# Tuning a minibinder against 6542_t:CDS:1

The target is the eukaryotic protein 6542_t:CDS:1, or possibly one domain of it: MSLYFRVKNRRTTIFVTSNPQDEIYSIHKVLSSIISKDPKHIRLYNGDNLLDAGQTVESAGLTDEMVLGMTTFDEETDKWEELQIDKPEPADYEVSSYDEDNYGKGKAKA

The starting binder has 63 residues: NKILKALILLLKILKEEDEGMDGRYIFPEENGEKYIFDVLRIKIKGNIYIYFIFFYIKYYKLQ

Computed backbone of the complex, before any changes:
């Protein structure tokens, strides 16, 4: 029976499936093809816990519908990305009475 | 069909997770195909509107 996971990085979620007997590294390989990164340059997390790529999904304690964090190695900065999963608020599109042309009151512009 | 299955799963998740749902959702398929949904929430005078943008992307690989 296949398990599915949501792999999250910032505002991105990637849906992946695996079998309990699969190695965690198999998930690295799937993600590698999606984000165009070397599988060795991908880290997966369960909460704050870095997952060992050599374990099976089952032995790592992963269960169906779990959310995993992802970071990648940034070759330009030679550093691993910090784990960040964004939870943005809805964009608030109200007409503000804030004076947007306040700076222009001496210029008589529209 | 695979696009419909992905959409159904996405909608289930958005209804259940609510907070922080804005973002890009990628459903990978075989041979480098991807179904991508961008979700954006906009609040106008206390009402929340949800916009979906769908992308289909395929990369060809030489074997």
């Amino acid at each position: 029976m296949s398990l599915y996971f949501r792999v999250k990085n910032r505002r991105t979620t990637i849906f992946v499936t695996s079998n309990p007997q699969d190695e965690i590294y198999s998930i690295h390989k799937v993600l590698s093809s999606i984000i165009s990164k070397d599988p060795k340059h991908i880290r997966l997390y369960n909460g704050d816990n870095l997952l060992d790529a050599g374990q099976t999904v089952e032995s790592a304690g992963l269960t169906d519908e779990m959310v995993l964090g992802m970071t990648t190695f940034d070759e330009e900065t030679d550093k691993w990305e910090e784990l960040q999963i964004d939870k943005p608020e809805p964009a608030d599109y109200e007409v503000s009475s804030y004076d947007e042309d306040n700076y222009g009151k001496g210029k008589a512009k529209a | 069909n695979k696009i419909l299955k992905a959409l159904i799963l996405l909608l289930k998740i958005l209804k259940e997770e609510d907070e922080g749902m804005d973002g890009r959702y990628i459903f990978p398929e075989e041979n480098g195909e991807k179904y991508i949904f961008d979700v954006l929430r906009i609040k106008i005078k206390g009402n929340i509107y949800i916009y979906f943008i769908f992308f289909y992307i395929k990369y060809y690989k030489l074997q």

The site spans target strands carrying R6 and T12 to F15, a helix carrying S33 and I34, and a loop region around P88 and Y93. The starting binder pairs its first strand, through R24 and I26, with the target's backbone, while its helix and second strand add further contacts.

Every structure and binding outcome here is predicted by computation, not measured. Each mutant is compared with the template, the best design so far, which stays unchanged unless a mutant beats it. Residues belong to the binder unless marked as the target's.

## Mutant 1

What happens to affinity when L9I, G20P and Y25I are introduced?

Result: Predicted affinity falls sharply. In the template, helix residue L9 rests against target F15, strand residue Y25 lies on target T13, and G20 skims target D86 to P88. The mutant cannot be placed reliably, so its contacts cannot explain the loss.

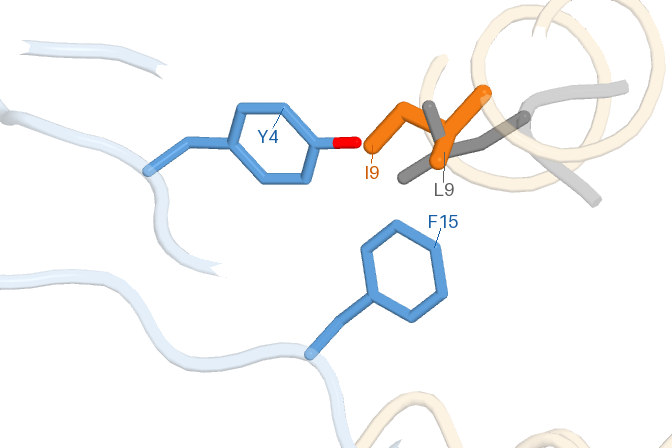
L9I beside target Y4 and F15, with the old side chain gray, the new one orange and target residues blue. Only one of the repeated predictions is pictured each time, with dashes for its possible hydrogen bonds; a bond that most other predictions lack is treated as absent in the text.

## Mutant 2

Should R24A and K45R go into affinity maturation?

Result: No; they seem to undermine predicted binding. A24 keeps the backbone hydrogen bonds to target R11 and T13, and loop residue R45 merely grazes target E94. The strand pairing survives, leaving the decline unexplained.

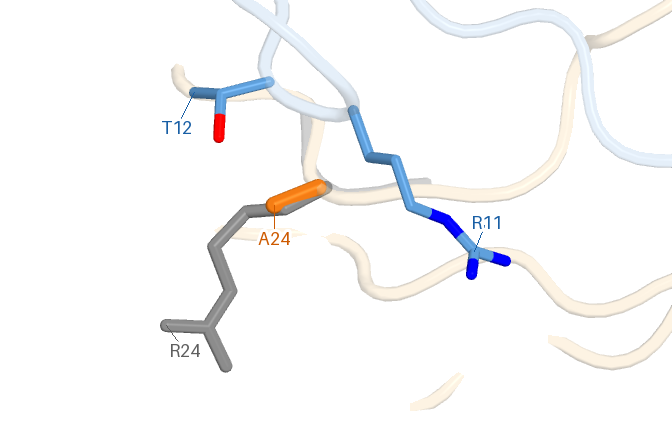
R24A beside target R11 and T12.

## Mutant 3

Imagine the template with L11E and I48T. How would its affinity compare?

Result: Much lower, in the model. Helix residue L11 has no lasting target contact, and I48, on the third strand, only brushes target P90. The mutant finds no dependable placement. Replacing hydrophobic side chains with polar ones may disturb the binder's own fold.

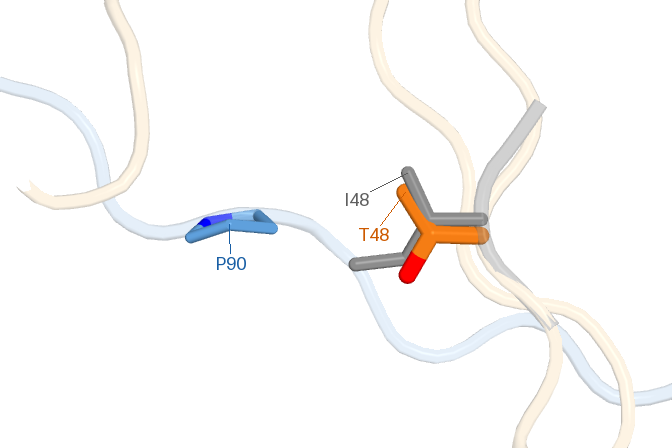
I48T beside target P90.

## Mutant 4

Does binding survive E17K, Y25R and F27I intact?

Result: No, it is predicted to weaken greatly. The template's E17 forms a salt bridge with target R6, while Y25 and F27 cover target T13 and F15. No convincing complex emerges. Both reversing a charge near an arginine and removing the rings could contribute.

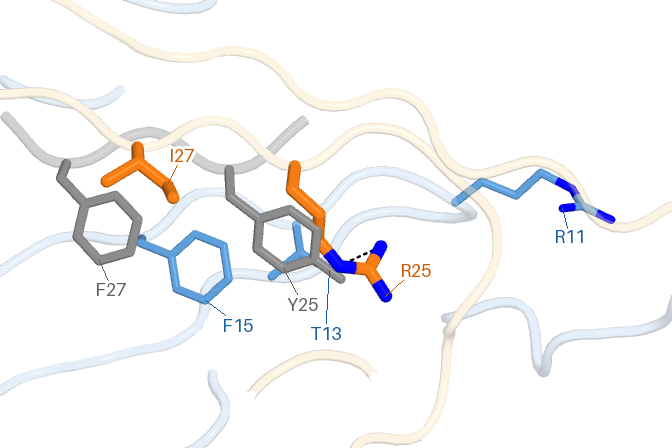
Y25R and F27I beside target R11, T13 and F15.

## Mutant 5

Are I42V and I48D harmful or helpful?

Result: Harmful, the prediction suggests. V42 still meets target Y93 from the second strand, but D48 gives up the light touch on target P90. The K12 salt bridge to target E65 and the R41 hydrogen bond to target P88 disappear, despite new packing by I26 and I44.

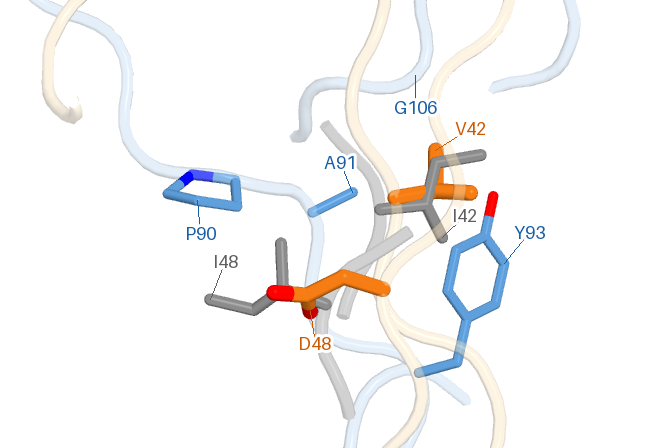
I42V and I48D beside target P90, A91 and Y93.

## Mutant 6

Do Y25W and F27V do anything to binding?

Result: Yes, they weaken it in the model. The larger W25 reaches target R6 and F15 as well as T13, and V27 still touches target F15. Perhaps valine covers that ring less well than phenylalanine does, but the mutations are not tested separately.

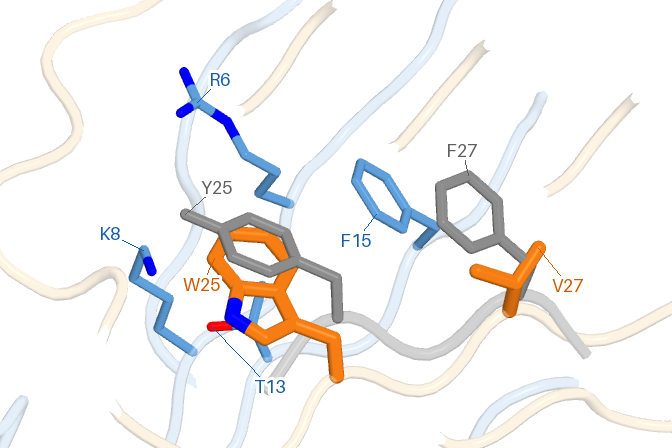
Y25W and F27V beside target R6, K8, T13 and F15.

## Mutant 7

What happens to affinity when D22N and L40K are introduced?

Result: Predicted affinity rises, and this becomes the template. Loop residue 22 loses its charge and leaves target P88 to graze target R11; position 40 makes no lasting contact either way. The binder resettles, with R24 and I26 gaining target T12 and Y60 gaining target S33, while R41 releases target P88 and P90. The new seating may explain the gain.

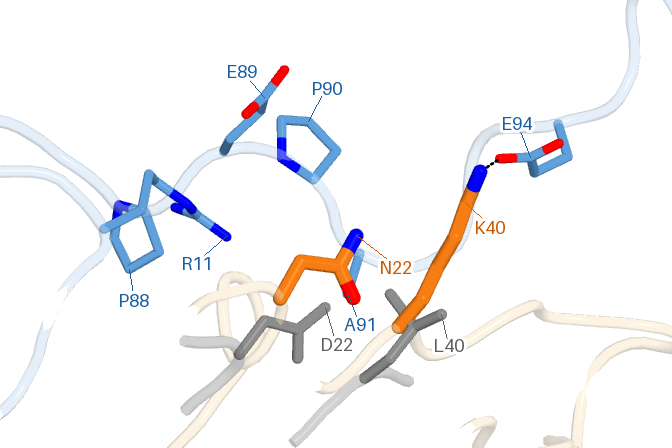
D22N and L40K with target R11, P88 to A91 and E94.

## Mutant 8

Should F27W, F52Y and I53V go into affinity maturation?

Result: No; they seem to undermine predicted binding. W27 stays against target F15, and third-strand positions 52 and 53 remain off the interface. The binder moves, separating I13 from target R6 and E17 from target K8. Extra bulk or altered internal packing could be responsible.

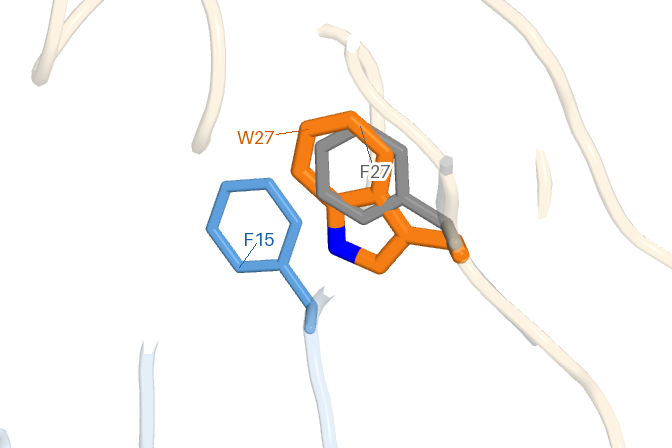
F27W beside target F15, with the old binder overlaid on the new pose.

## Mutant 9

Imagine the template with L9I and M21P. How would its affinity compare?

Result: Higher, in the model, so both mutations carry forward. Position 9 keeps target Y4 but loses F15, and P21 newly brushes target A91. R41 gains a salt bridge to target D92, and R41 and K43 bond to the backbone of target Y93. Proline may help by stiffening the loop, though neither mutation is isolated.

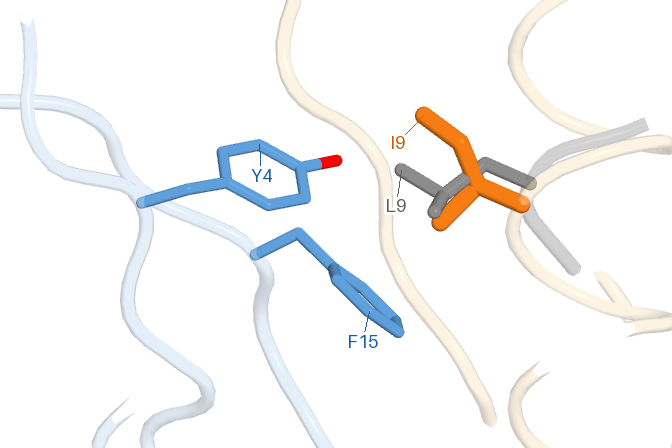
L9I beside target Y4 and F15.

## Mutant 10

Does binding survive I9W, I26Y and Y60N intact?

Result: No, it is predicted to weaken greatly. In the template, I9 meets target Y4, I26 nestles against target T12 and I14, and Y60 covers target S33 and I34. The mutant has no reliable placement. Larger rings may crowd the first two spots, while asparagine offers less surface at the third.

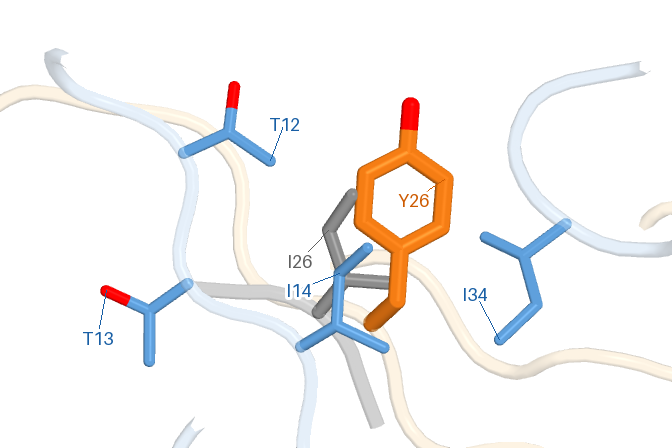
I26Y beside target T12, T13, I14 and I34.

## Mutant 11

Are K34R, R41H and K61R harmful or helpful?

Result: Very harmful, the prediction suggests. R34 leans on target I34 without lysine's hydrogen bond. H41 loses the salt bridge to target D92 and the backbone link to target Y93, and R61 lets go of target S33. The binder also shifts, pulling P28 off target I14 and I34, so the cause is hard to single out.

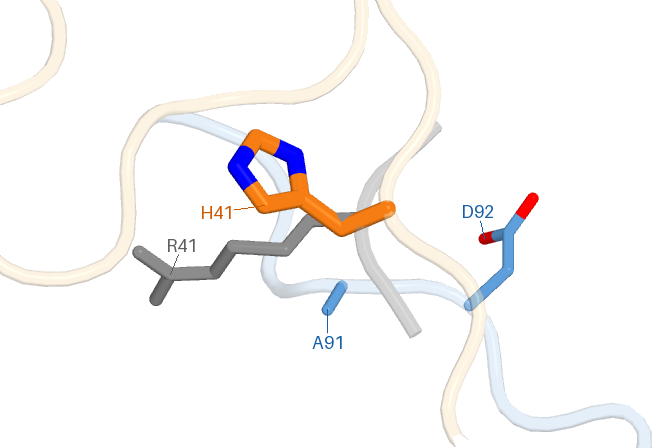
R41H beside target A91 and D92.

## Mutant 12

Do E17K and F27Y do anything to binding?

Result: Yes, they greatly weaken it in the model. K17 forfeits the salt bridges to target R6 and K8, while Y27 still meets target F15. The binder repositions, and R24 and I26 lose target T12. E17K also appears in mutant 4, consistent with this basic patch disfavoring positive charge.

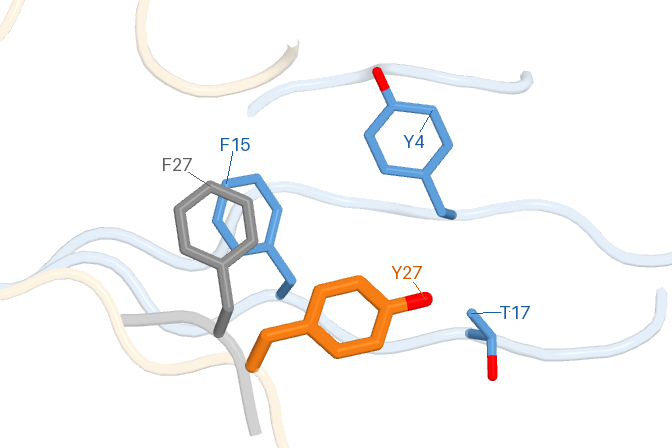
F27Y beside target Y4, F15 and T17.

## Mutant 13

What happens to affinity when Y25F and K43N are introduced?

Result: Predicted affinity falls sharply. The template's Y25 spans target T13 and F15, while K43 lies against target D92 and pairs with the backbone of target Y93 and V95. The mutant cannot be positioned with confidence. The missing hydroxyl could matter, as could asparagine's poorer fit to a strand.

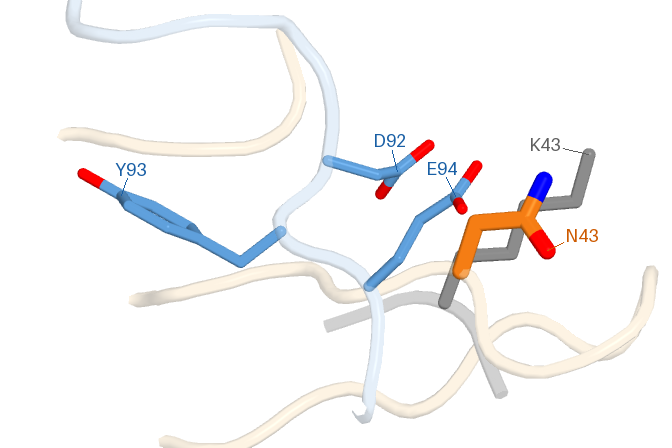
K43N beside target D92, Y93 and E94, with the mutant overlaid on the template's pose.

## Mutant 14

Should E19Q and P21F go into affinity maturation?

Result: No; they seem to undermine predicted binding badly. Q19 trades faint contact with target K87 and A91 for P88, where F21 also settles. The binder moves, breaking salt bridges from E17 to target K8 and from R41 to target D92. The loop may miss its charge or its rigid proline.

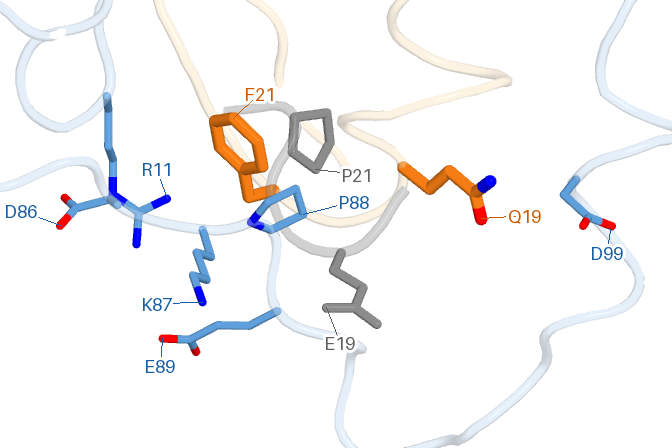
P21F and E19Q near target R11 and D86 to E89, with the old binder overlaid on the new pose.

## Mutant 15

Imagine the template with I13V, G20P and K34M. How would its affinity compare?

Result: Higher, in the model, and this becomes the template. The smaller V13 keeps target R6 and F15, P20 skims target P88 and E89, and M34 retains only a light touch on target I34. Q63 gains a hydrogen bond to target S33, while R41's links to target D92 and Y93 prove dispensable.

L9I and G20P now both sit in an improved design, casting suspicion on Y25I in mutant 1, although the background differs.

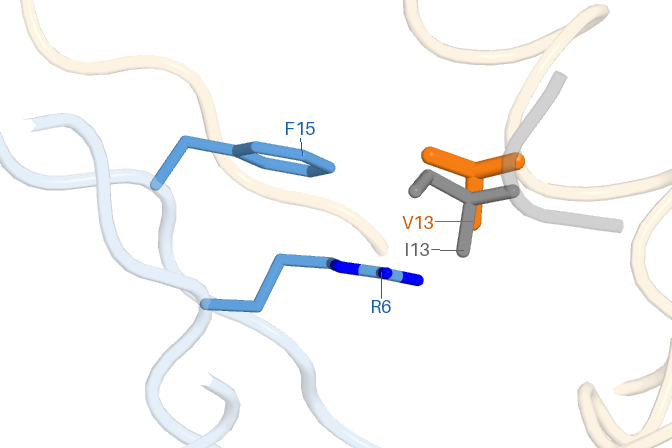
I13V beside target R6 and F15.

## Mutant 16

Does binding survive I26T and Q63E intact?

Result: No, it is predicted to weaken greatly. T26 keeps the strand pairing and target I14 but loses target T12 and I34, suggesting that a small polar side chain underfills this spot. Terminal E63 gives up the packing against target K29 and the hydrogen bond to target S33.

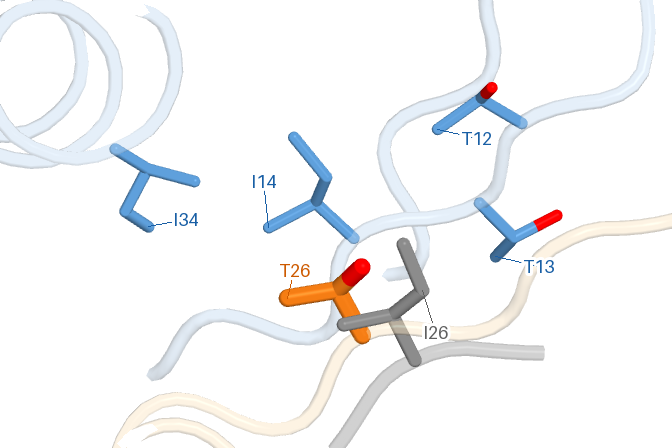
I26T beside target T12, T13, I14 and I34.

## Mutant 17

Are R24Y and K61N harmful or helpful?

Result: Very harmful, the prediction suggests. Y24 preserves the backbone pairing but loses target T12, and N61 drops the hydrogen bond to target S33. As the binder shifts, Y60 leaves target S33 and I34, and Q63 leaves target K29, probably loosening the hold on the target helix.

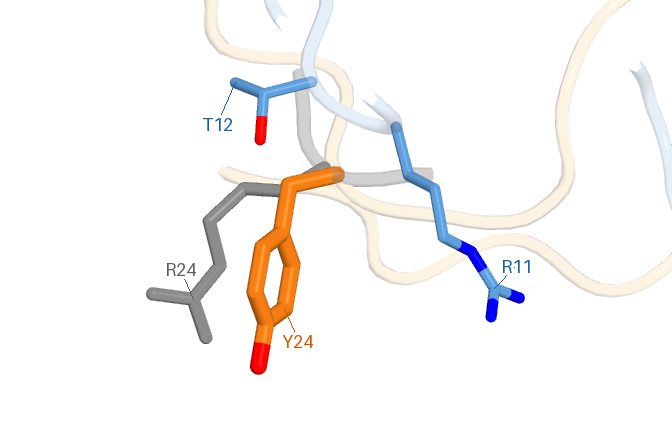
R24Y beside target R11 and T12, with the old binder overlaid on the new pose.

## Mutant 18

Do E19Q, Y25F and M34A do anything to binding?

Result: Yes, they greatly weaken it in the model. Neutral Q19 cannot keep the salt bridge to target K8. F25 still covers target T13 and F15, but A34 no longer reaches target I34. P28 also loses target F15, and Q63 loses its hydrogen bond to target S33. The lost charge is a plausible contributor.

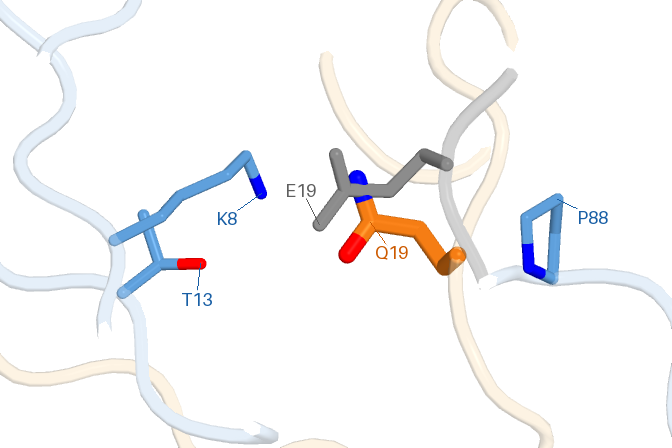
E19Q beside target K8, T13 and P88, with the old binder overlaid on the new pose.

## What the target wants

The best design is mutant 15, carrying L9I, I13V, G20P, M21P, D22N, K34M and L40K. It is predicted to bind far better than the start, through a confidently modelled interface: NKILKALIILLKVLKEEDEPPNGRYIFPEENGEMYIFDVKRIKIKGNIYIYFIFFYIKYYKLQ

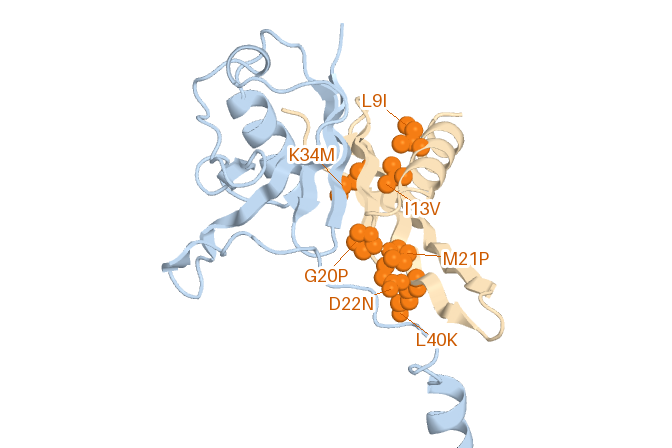
The final complex, with the target pale blue, the binder pale orange and side chains changed from the start as orange spheres.

The predictions favor a strand paired through R24 and I26 with target R11, T13 and F15. Hydrophobic I26 and P28 cover target I14 and I34, while Y25, F27 and the aliphatic I9 and V13 gather around target F15.

They also favor acidic loop residues facing target R6 and K8, finally E16 and E19, and prolines at 20 and 21. Y60, K61 and Q63 hold the target helix around S33 through packing and hydrogen bonds.

The predictions discourage replacing R24, Y25, I26, F27 or K61, reversing the charge at 17, neutralizing E19, or making I48 polar. Each lesson comes from combined mutations, so it is a lead to test singly.